Engineer: The target is a C1q domain-containing protein from Mytilus galloprovincialis: MTSRGQFTCEKAGYYLVSFFVSSKSLKAEAILYKNSSKLARAIKSGDDTYESHAAMTISQLNVGDILAVKAYKNGMNVYNTYDSGFTILRIY

The starting nanobody, numbered sequentially along its chain, is: QVQLVESGGGLVQAGGSLRLSCAVSGRTFGILHMGWFRQAPGKEREFVATIQYKFGATLYADSVKGRFTISRDTAKNMVFLQMNSLKIEDTALYYCAVSLPVGGGRGYYVRPEIYWGQGTQVTVSS

A model of the two together, with the target as the first chain:
Amino acid sequence: MTSRGQFTCEKAGYYLVSFFVSSKSLKAEAILYKNSSKLARAIKSGDDTYESHAAMTISQLNVGDILAVKAYKNGMNVYNTYDSGFTILRIY
Amino acid sequence: QVQLVESGGGLVQAGGSLRLSCAVSGRTFGILHMGWFRQAPGKEREFVATIQYKFGATLYADSVKGRFTISRDTAKNMVFLQMNSLKIEDTALYYCAVSLPVGGGRGYYVRPEIYWGQGTQVTVSS
Repeated sequence: MTSRGQFTCEKAGYYLVSFFVSSKSLKAEAILYKNSSKLARAIKSGDDTYESHAAMTISQLNVGDILAVKAYKNGMNVYNTYDSGFTILRIY
Repeated sequence: QVQLVESGGGLVQAGGSLRLSCAVSGRTFGILHMGWFRQAPGKEREFVATIQYKFGATLYADSVKGRFTISRDTAKNMVFLQMNSLKIEDTALYYCAVSLPVGGGRGYYVRPEIYWGQGTQVTVSS
């Protein structure tokens, strides 16, 4: 895991990737990327209540693949220090 | 320490149902995931199902979708696996697993550590 919340795969295999976002923002989402491709999204429905949205996926990774979760508020990329979390487990 | 206690395994005829239970005790603050894996003799352990503990999102192996349902009780630190329409190929030792944060478990990235139960045997007969 890099200091910017990027995971670089060092051992090929299948990985459980788990993440969530919690916000009162009207348009908050977190998007999981593998390299430049979107794999999954956790999206807040468009109201002003504080809600949590979570997603999980299993992704096959090769050595050098990069996983990252980017959070967005009103379409703007924001820091990932909100009420959000990102966990990666190699399962195979 | 983290202790997992599994129950609910047994012998069942094909087409039948079983419900597995797993309780986590000891260090339980901040559980990230609970789930089930299985291992048949001579085969590698394979993923069955998992649930994000706080938020309830689930994920299933393709081979069990539509037949198995994972659920949890966060007040009791328990996870369950309802197994319906059991097949002979579901025969395996079923392991409960829990992931917990290493250290304080705060911030954007939470480094996980996985803990395993001893397993409960499920045997499906024709």

Analyst: All structures and outcomes here are computed predictions, not experimental measurements.

Engineer: The first step is L32N+L59I+Y108F+Y109D. Leu32 in CDR1 grazes target Thr87, and Leu59 in CDR2 rests on target Thr57 and Ile58. In CDR3, Tyr108 contacts target Gly5 and hydrogen-bonds to the backbones of Val69 and Phe86, while Tyr109 lies against target Met1 and Phe86. What happens?

Analyst: Predicted affinity falls, with no reliable pose, so the starting design remains the incumbent. Putting a charged aspartate beside hydrophobic residues may be costly, but the swaps can't be separated.

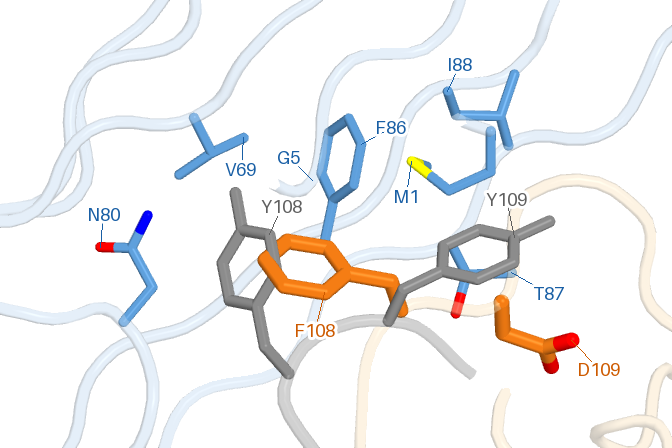
Y108F+Y109D overlaid on the earlier pose near target Gly5, Val69 and Phe86, with old side chains gray, new ones orange and target residues blue. These views use one predicted model apiece and draw its polar contacts as dashes; only those that persist from model to model count as bonds in the text.

Engineer: What about I51V+Y108W? Ile51 in CDR2 only brushes target Met56, and Tyr108 sits against target Gly5, Val69 and Phe86.

Analyst: Predicted affinity is about level, and the incumbent stays. Val51 still brushes Met56. Trp108 trades target Val69 for Thr2 and keeps the backbone bond to Phe86, suggesting that the Val69 contact is replaceable.

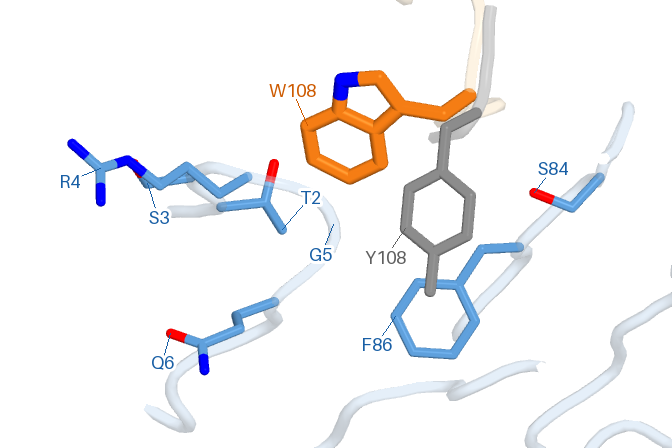
Y108W beside target Thr2, Gly5 and Phe86.

Engineer: Next is S99N+P112A, both in CDR3. Ser99 touches target Leu89, and Pro112 lies across target Thr87, Ile88 and Leu89.

Analyst: Predicted affinity falls, and neither swap is kept. There is no trustworthy pose, though alanine would plausibly cover less of that largely hydrophobic strand than proline does.

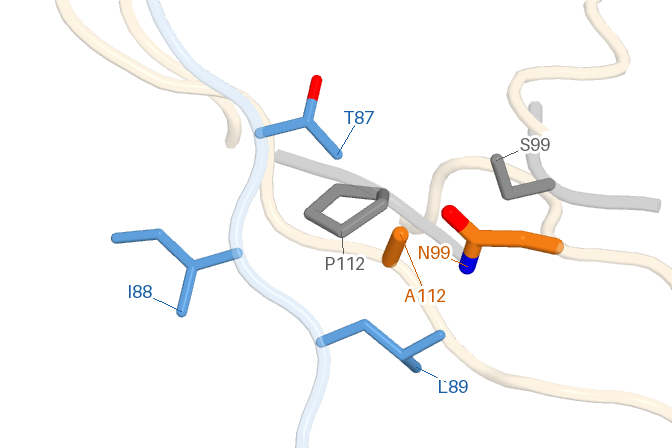
S99N+P112A by target Thr87, Ile88 and Leu89.

Engineer: And S99A+Y108D+V110S+P112F? Ser99 and Pro112 meet that strand, Tyr108 contacts target Gly5, Val69 and Phe86, and Val110 pairs its backbone with target Phe86.

Analyst: The set lowers predicted affinity and is dropped. Its placement is too uncertain to read contacts from. Aspartate and serine both favor strand geometry less than the residues they replace, which might weaken the pairing.

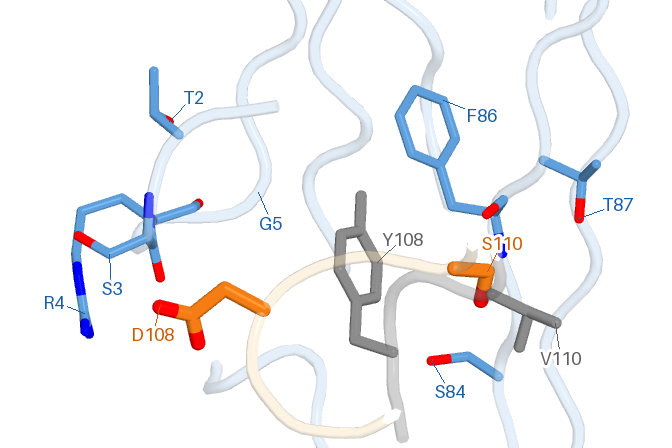
Y108D+V110S overlaid on the earlier pose near target Gly5, Phe86 and Thr87.

Engineer: Then comes Y108G+R111L. Tyr108 still has its contacts with target Gly5, Val69 and Phe86, while Arg111 in CDR3 has no stable partner.

Analyst: Predicted affinity rises, making this the incumbent. Gly108 hardly touches the target, but Leu111 settles against target Phe7 and Ile88. Binder Gly107 and Val110 gain backbone bonds to target Gly5 and Ile88, respectively, and binder Tyr109 reaches target Gln6. Binder Gln52 loses its hydrogen bonds, and Glu46 leaves target Tyr92. Glycine may let the loop lie closer while leucine suits the greasy patch, though neither is tested alone.

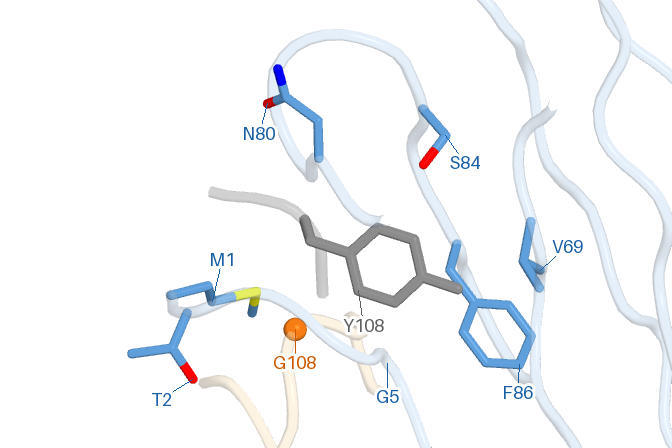
Y108G near target Gly5, Val69 and Phe86.

Engineer: On that design, what does Y53L+F55L+G107Y+P112L do? In CDR2, Tyr53 has no lasting contact, and Phe55 covers target Phe20, Ser52 and Ala54. Gly107 bonds to target Gly5, and Pro112 now touches target Thr87 and Leu89.

Analyst: With these, predicted affinity rises, and all carry forward. Leu112 lies against target Thr87, Ile88 and Leu89 and makes a backbone hydrogen bond with Ile88. Unlike proline, leucine has an amide hydrogen to donate, so better strand pairing is a plausible cause. Tyr107 keeps the Gly5 bond, Leu53 stays clear, and Leu55 gives up Phe20. Binder His33 loses packing against target Ser18 and Thr87.

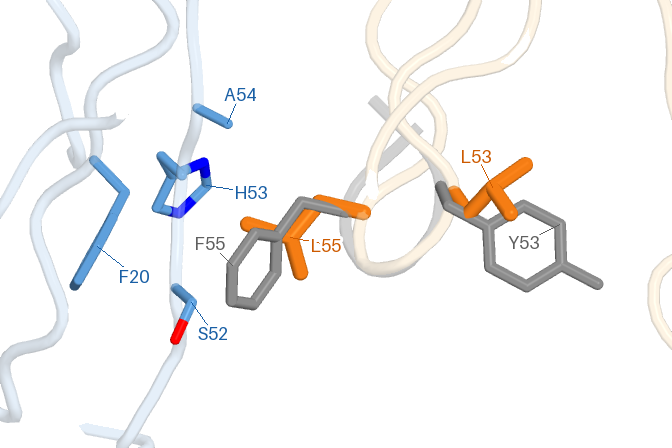
Y53L+F55L near target Phe20, Ser52 and Ala54.

Engineer: Consider Y109R+V110I. Tyr109 nestles among target Gln6, Phe7, Phe86 and Ile88, and Val110 pairs with the backbones of the last two.

Analyst: Predicted affinity falls, so the incumbent holds. Ile110 preserves the pairing and adds target Thr87. Arg109 reaches target Met1 and bonds to the Gln6 backbone but abandons Phe7 and Ile88, and binder Tyr107 loses its Gly5 bond. An aromatic ring probably fits this hydrophobic spot better than a flexible, charged chain.

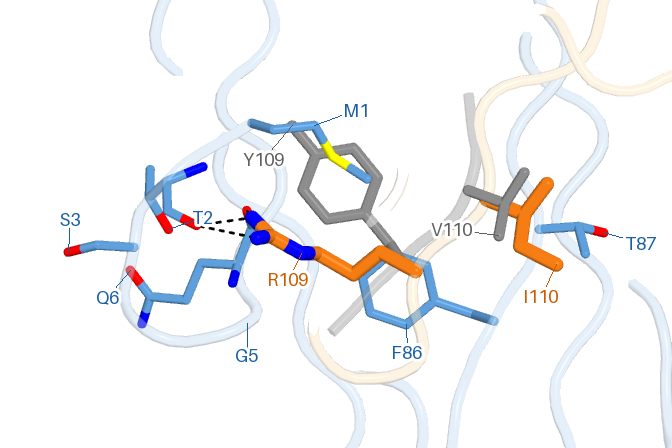
Y109R+V110I near target Met1, Gln6, Phe86 and Thr87.

Engineer: How about L55V+T58Y+L111Y+E113W? Leu55 contacts target Ser52 and Ala54, and Leu111 contacts target Phe7 and Ile88. Thr58 in CDR2 and Glu113 in CDR3 skim target Met56 and Leu89, respectively.

Analyst: Predicted affinity falls sharply, and the set is discarded. The added aromatic bulk could crowd the interface, but without a credible pose that is a guess.

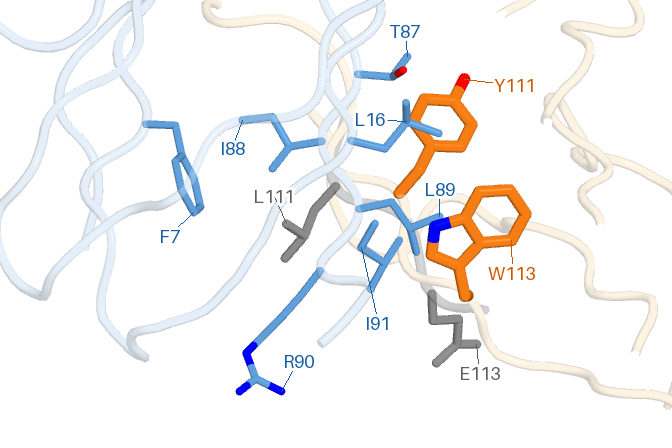
L111Y+E113W overlaid on the earlier pose near target Phe7, Ile88 and Leu89.

Engineer: G108Y+L112P restores two original residues. Gly108 is only lightly against target Gly5, Gly85 and Phe86, while Leu112 spans target Thr87 to Leu89 and bonds to Ile88.

Analyst: The reversal makes predicted affinity fall and isn't adopted. Tyr108 leans on target Arg4 and Gly5, Pro112 loses Ile88 altogether, and binder Tyr107 loses its Gly5 bond. New packing by binder His33, Leu55 and Ile114 apparently can't replace the backbone bonds.

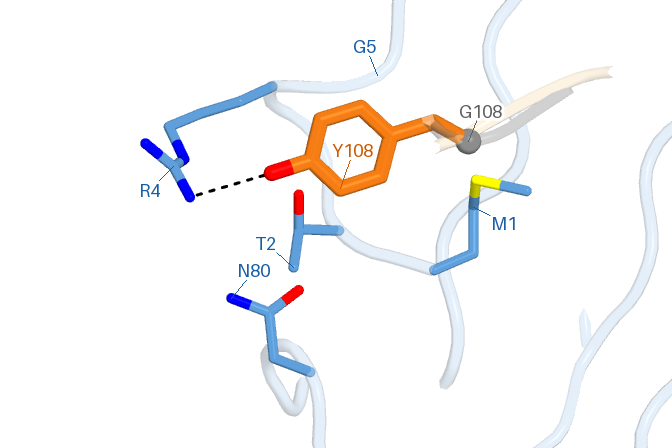
G108Y beside target Arg4 and Gly5.

Engineer: What of L59E+G108Y? Leu59 rests on target Met56, Thr57 and Ile58, and Gly108 has only those light contacts.

Analyst: Here predicted affinity falls a long way, leaving the incumbent in place. Tyr108 meets target Arg4, Gly5 and Thr81, and binder Tyr107 again loses its bond. Glu59 lets go of Thr57 and holds a charge against Met56 and Ile58. That likely adds a penalty for shedding water, despite new packing by binder Phe47 and Ala57.

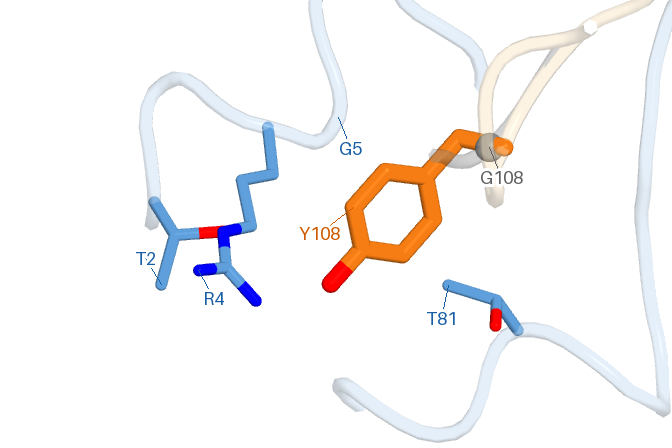
G108Y near target Arg4, Gly5 and Thr81.

Engineer: Now Q52L+G105S. Gln52 in CDR2 touches target Met56, and Gly105 in CDR3 makes no consistent contact.

Analyst: Predicted affinity rises, and this becomes the incumbent. Leu52 contacts target Ser18 as well as Met56. Ser105 stays off the target, while binder Gly108 gains a backbone bond to target Phe86. Glutamine had already lost its hydrogen bonds, so a nonpolar replacement probably suits the spot, although serine could help by shaping the loop.

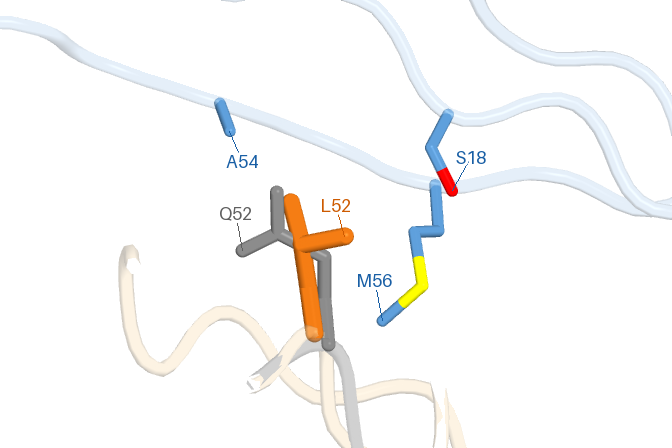
Q52L by target Ser18, Ala54 and Met56.

Engineer: From there, L52I+L112P? Leu52 sits on target Ser18 and Met56, and Leu112 covers target Thr87 to Leu89, with its bond to Ile88.

Analyst: Predicted affinity falls, so both leucines stay. Ile52 keeps the same partners, whereas Pro112 again loses Ile88 and the backbone bond. That loss is the likelier cause, even with extra packing from binder His33 and Val110.

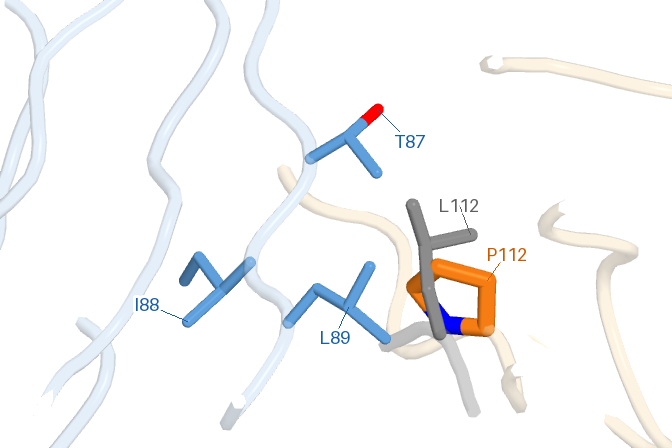
L112P against target Thr87, Ile88 and Leu89.

Engineer: And L32I+L112W? Leu32 just grazes target Thr87, and Leu112 has the same hold on target Thr87, Ile88 and Leu89.

Analyst: There is a steep fall in predicted affinity, and the pair is rejected. Ile32 grazes Thr87 as before. Trp112 touches Thr87 and Leu89 but neither contacts nor bonds to Ile88. Its large ring may hold the backbone away from the strand.

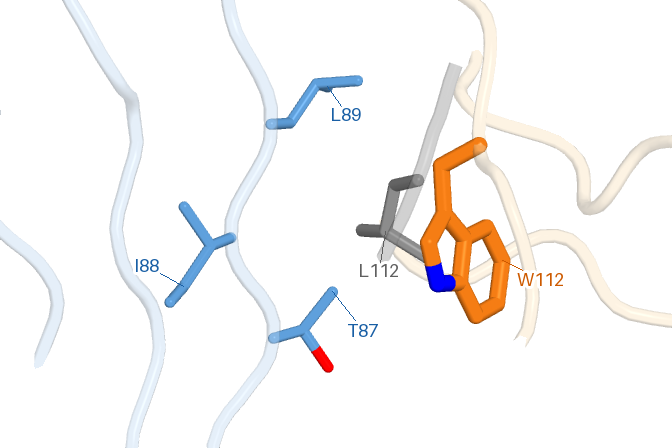
L112W against target Thr87, Ile88 and Leu89.

Engineer: Take A57Y+Y107L+L111F+L112I. Ala57 in CDR2 skims target Ala54 and Met56, and Tyr107 now only brushes target Gly5. Leu111 and Leu112 both contact target Ile88, the latter also Thr87 and Leu89.

Analyst: Predicted affinity falls heavily, and the incumbent stands. No dependable pose emerges, so contacts can't explain it. The swaps stay hydrophobic, which hints that shape matters too.

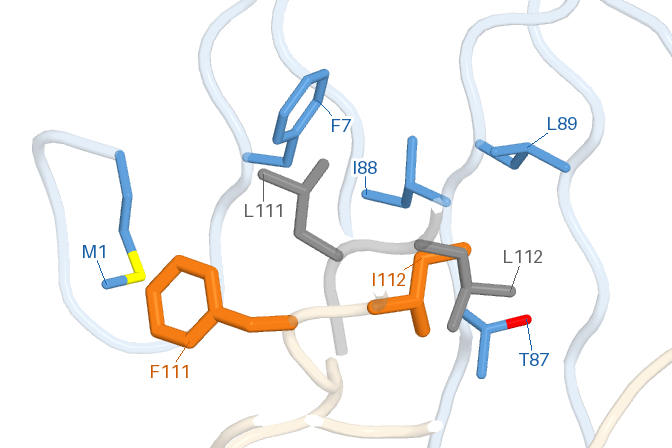
L111F+L112I near target Phe7, Ile88 and Leu89.

Engineer: What follows from G108F+L111A? Gly108 pairs with the backbone of target Phe86, and Leu111 presses on target Ile88.

Analyst: A fall in predicted affinity, so neither is retained. Phe108 contacts target Arg4, Gly5 and Thr81 but loses the Phe86 bond, and Ala111 scarcely reaches Ile88. Either the lost pairing or the thinner hydrophobic cover could be responsible.

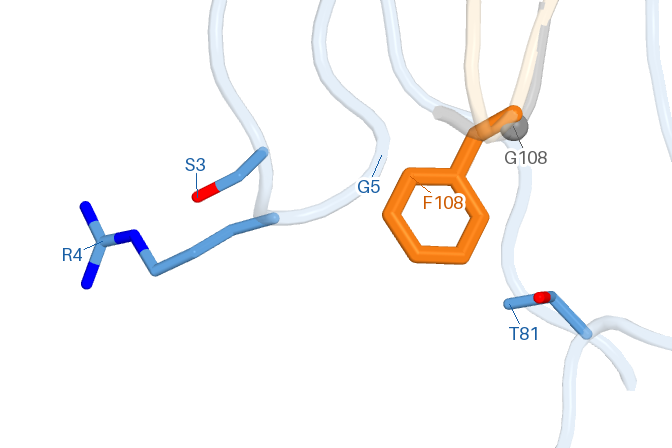
G108F beside target Arg4, Gly5 and Thr81.

Engineer: Next, L32Y+T50M+T58F+L112S. Leu32 and Thr58 brush target Thr87 and Met56, respectively. Thr50 in CDR2 contacts target Leu16 and Met56, and Leu112 covers target Thr87 to Leu89.

Analyst: Predicted affinity falls by a wide margin, and the incumbent is unchanged. Ser112 keeps the backbone bond to Ile88 but none of the packing. Tyr32 still only brushes Thr87. Binder Met50, Phe58 and Leu52 all lose Met56, though Phe47 picks it up. The backbone bond seems insufficient without the surrounding nonpolar contacts.

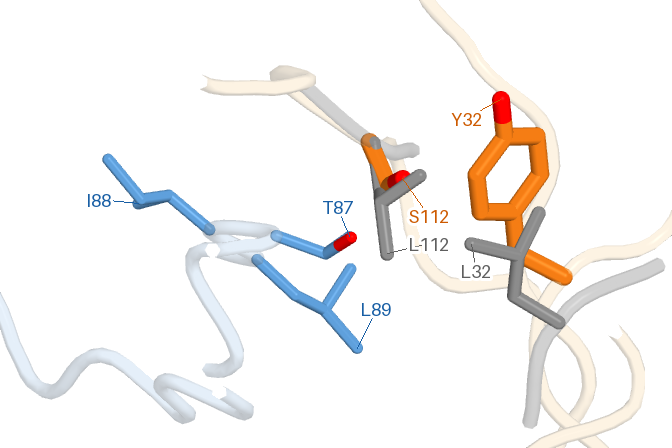
L32Y+L112S near target Thr87, Ile88 and Leu89.

Engineer: How does L55A+Y107G+V110L+L111N fare? Leu55 contacts target Ser52 and Ala54, and Tyr107 brushes target Gly5. Val110 pairs with target Phe86 and Ile88, and Leu111 lies on Ile88.

Analyst: Predicted affinity falls, and the set isn't carried on. Gly107 bonds to Gly5, and Leu110 keeps its pairing while adding target Thr87. But Ala55 and Asn111 make only glancing contact, and binder Tyr109 loses Ile88. The reduced hydrophobic cover probably outweighs the gains.

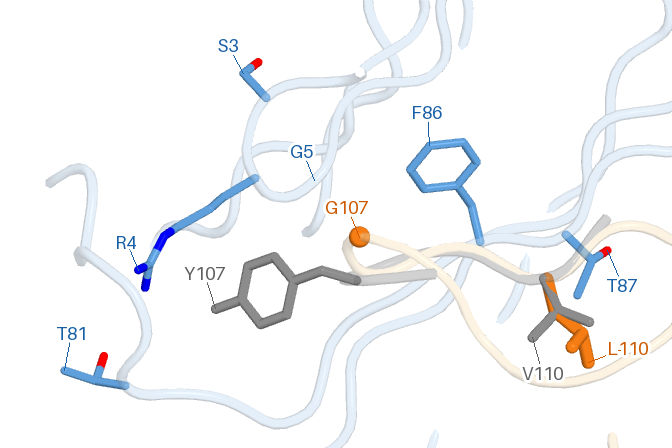
Y107G+V110L near target Gly5, Phe86 and Thr87.

Engineer: What about L52F+T58G? Leu52 rests on target Ser18 and Met56, which Thr58 also skims.

Analyst: Predicted affinity is essentially unchanged, so the incumbent remains. Phe52 adds target Phe20 and Ala54, and Gly58 still skims Met56. Binder Lys54 and Leu55 reach target Phe20 and His53, respectively. There seems to be room for a ring, but the contacts don't explain the lack of gain.

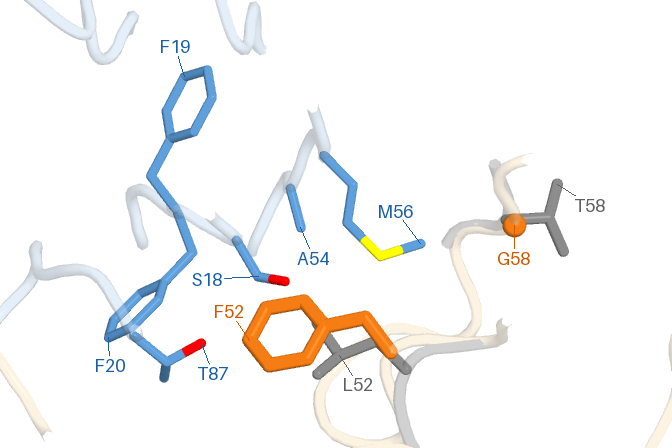
L52F+T58G near target Ser18, Phe20, Ala54 and Met56.

Engineer: And H33Y+Y109F+L111Y+L112W? His33 in CDR1 touches target Leu16 and hydrogen-bonds to target Ser18. Tyr109 contacts target Gln6, Phe7, Phe86 and Ile88. Leu111 and Leu112 meet Ile88 too, with Leu112 bonded to its backbone.

Analyst: Predicted affinity falls greatly, with no convincing pose, and the swaps are dropped. Tyr111 and Trp112 each appeared in an earlier steep fall, so crowding is plausible. This says little about positions 33 and 109 individually.

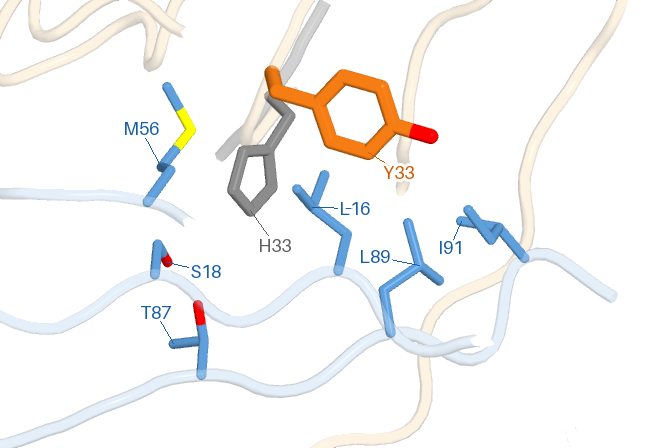
H33Y near target Leu16, Ser18 and Met56.

Engineer: Which design is best overall?

Analyst: The one carrying Q52L+Y53L+F55L+G105S+G107Y+Y108G+R111L+P112L. Its predicted affinity is far above that of the start, though the modelled interface is only moderately certain. Its sequence is: QVQLVESGGGLVQAGGSLRLSCAVSGRTFGILHMGWFRQAPGKEREFVATILLKLGATLYADSVKGRFTISRDTAKNMVFLQMNSLKIEDTALYYCAVSLPVGGSRYGYVLLEIYWGQGTQVTVSS

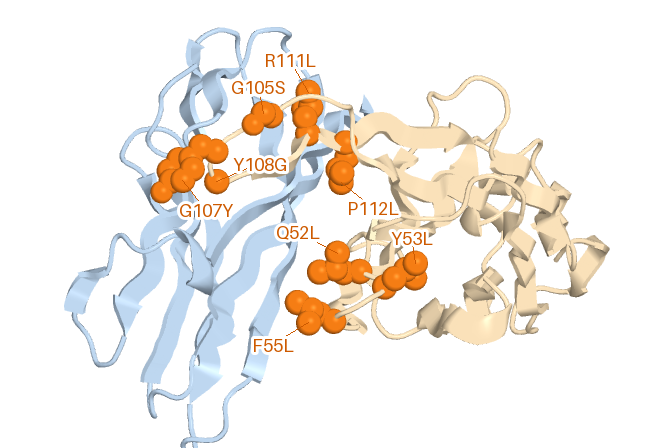
The final complex, with the target pale blue, the binder pale orange and side chains that differ from the start as orange spheres.

Engineer: So what does this target want from a binder?

Analyst: The predictions favor a CDR3 that pairs with the target strand from Phe86 to Ile88, through the backbones of binder Gly108, Val110 and Leu112, and covers its hydrophobic surroundings. That means glycine at 108, an aromatic tyrosine at 109, a strand-friendly residue such as valine at 110, and leucines at 111 and 112. Leu112 supplies both packing and a backbone bond, and binder Ile114 extends the cover to target Leu89.

They also favor mostly nonpolar CDR2 contacts, with binder Thr50, Leu52 and Leu59 around target Met56, and Leu55 on target Ser52 and Ala54. Binder His33 hydrogen-bonds to target Ser18, while framework Phe37 and Phe47 hold the region of target Ile58, Ile91 and Tyr92.

They disfavor charge at binder positions 59 and 109, a ring at 108 once the loop has settled, and proline or anything much larger or smaller than leucine at 112. Shrinking or enlarging Leu111 also accompanies lower predicted affinity. Because the swaps always come in groups, each of these preferences is an inference.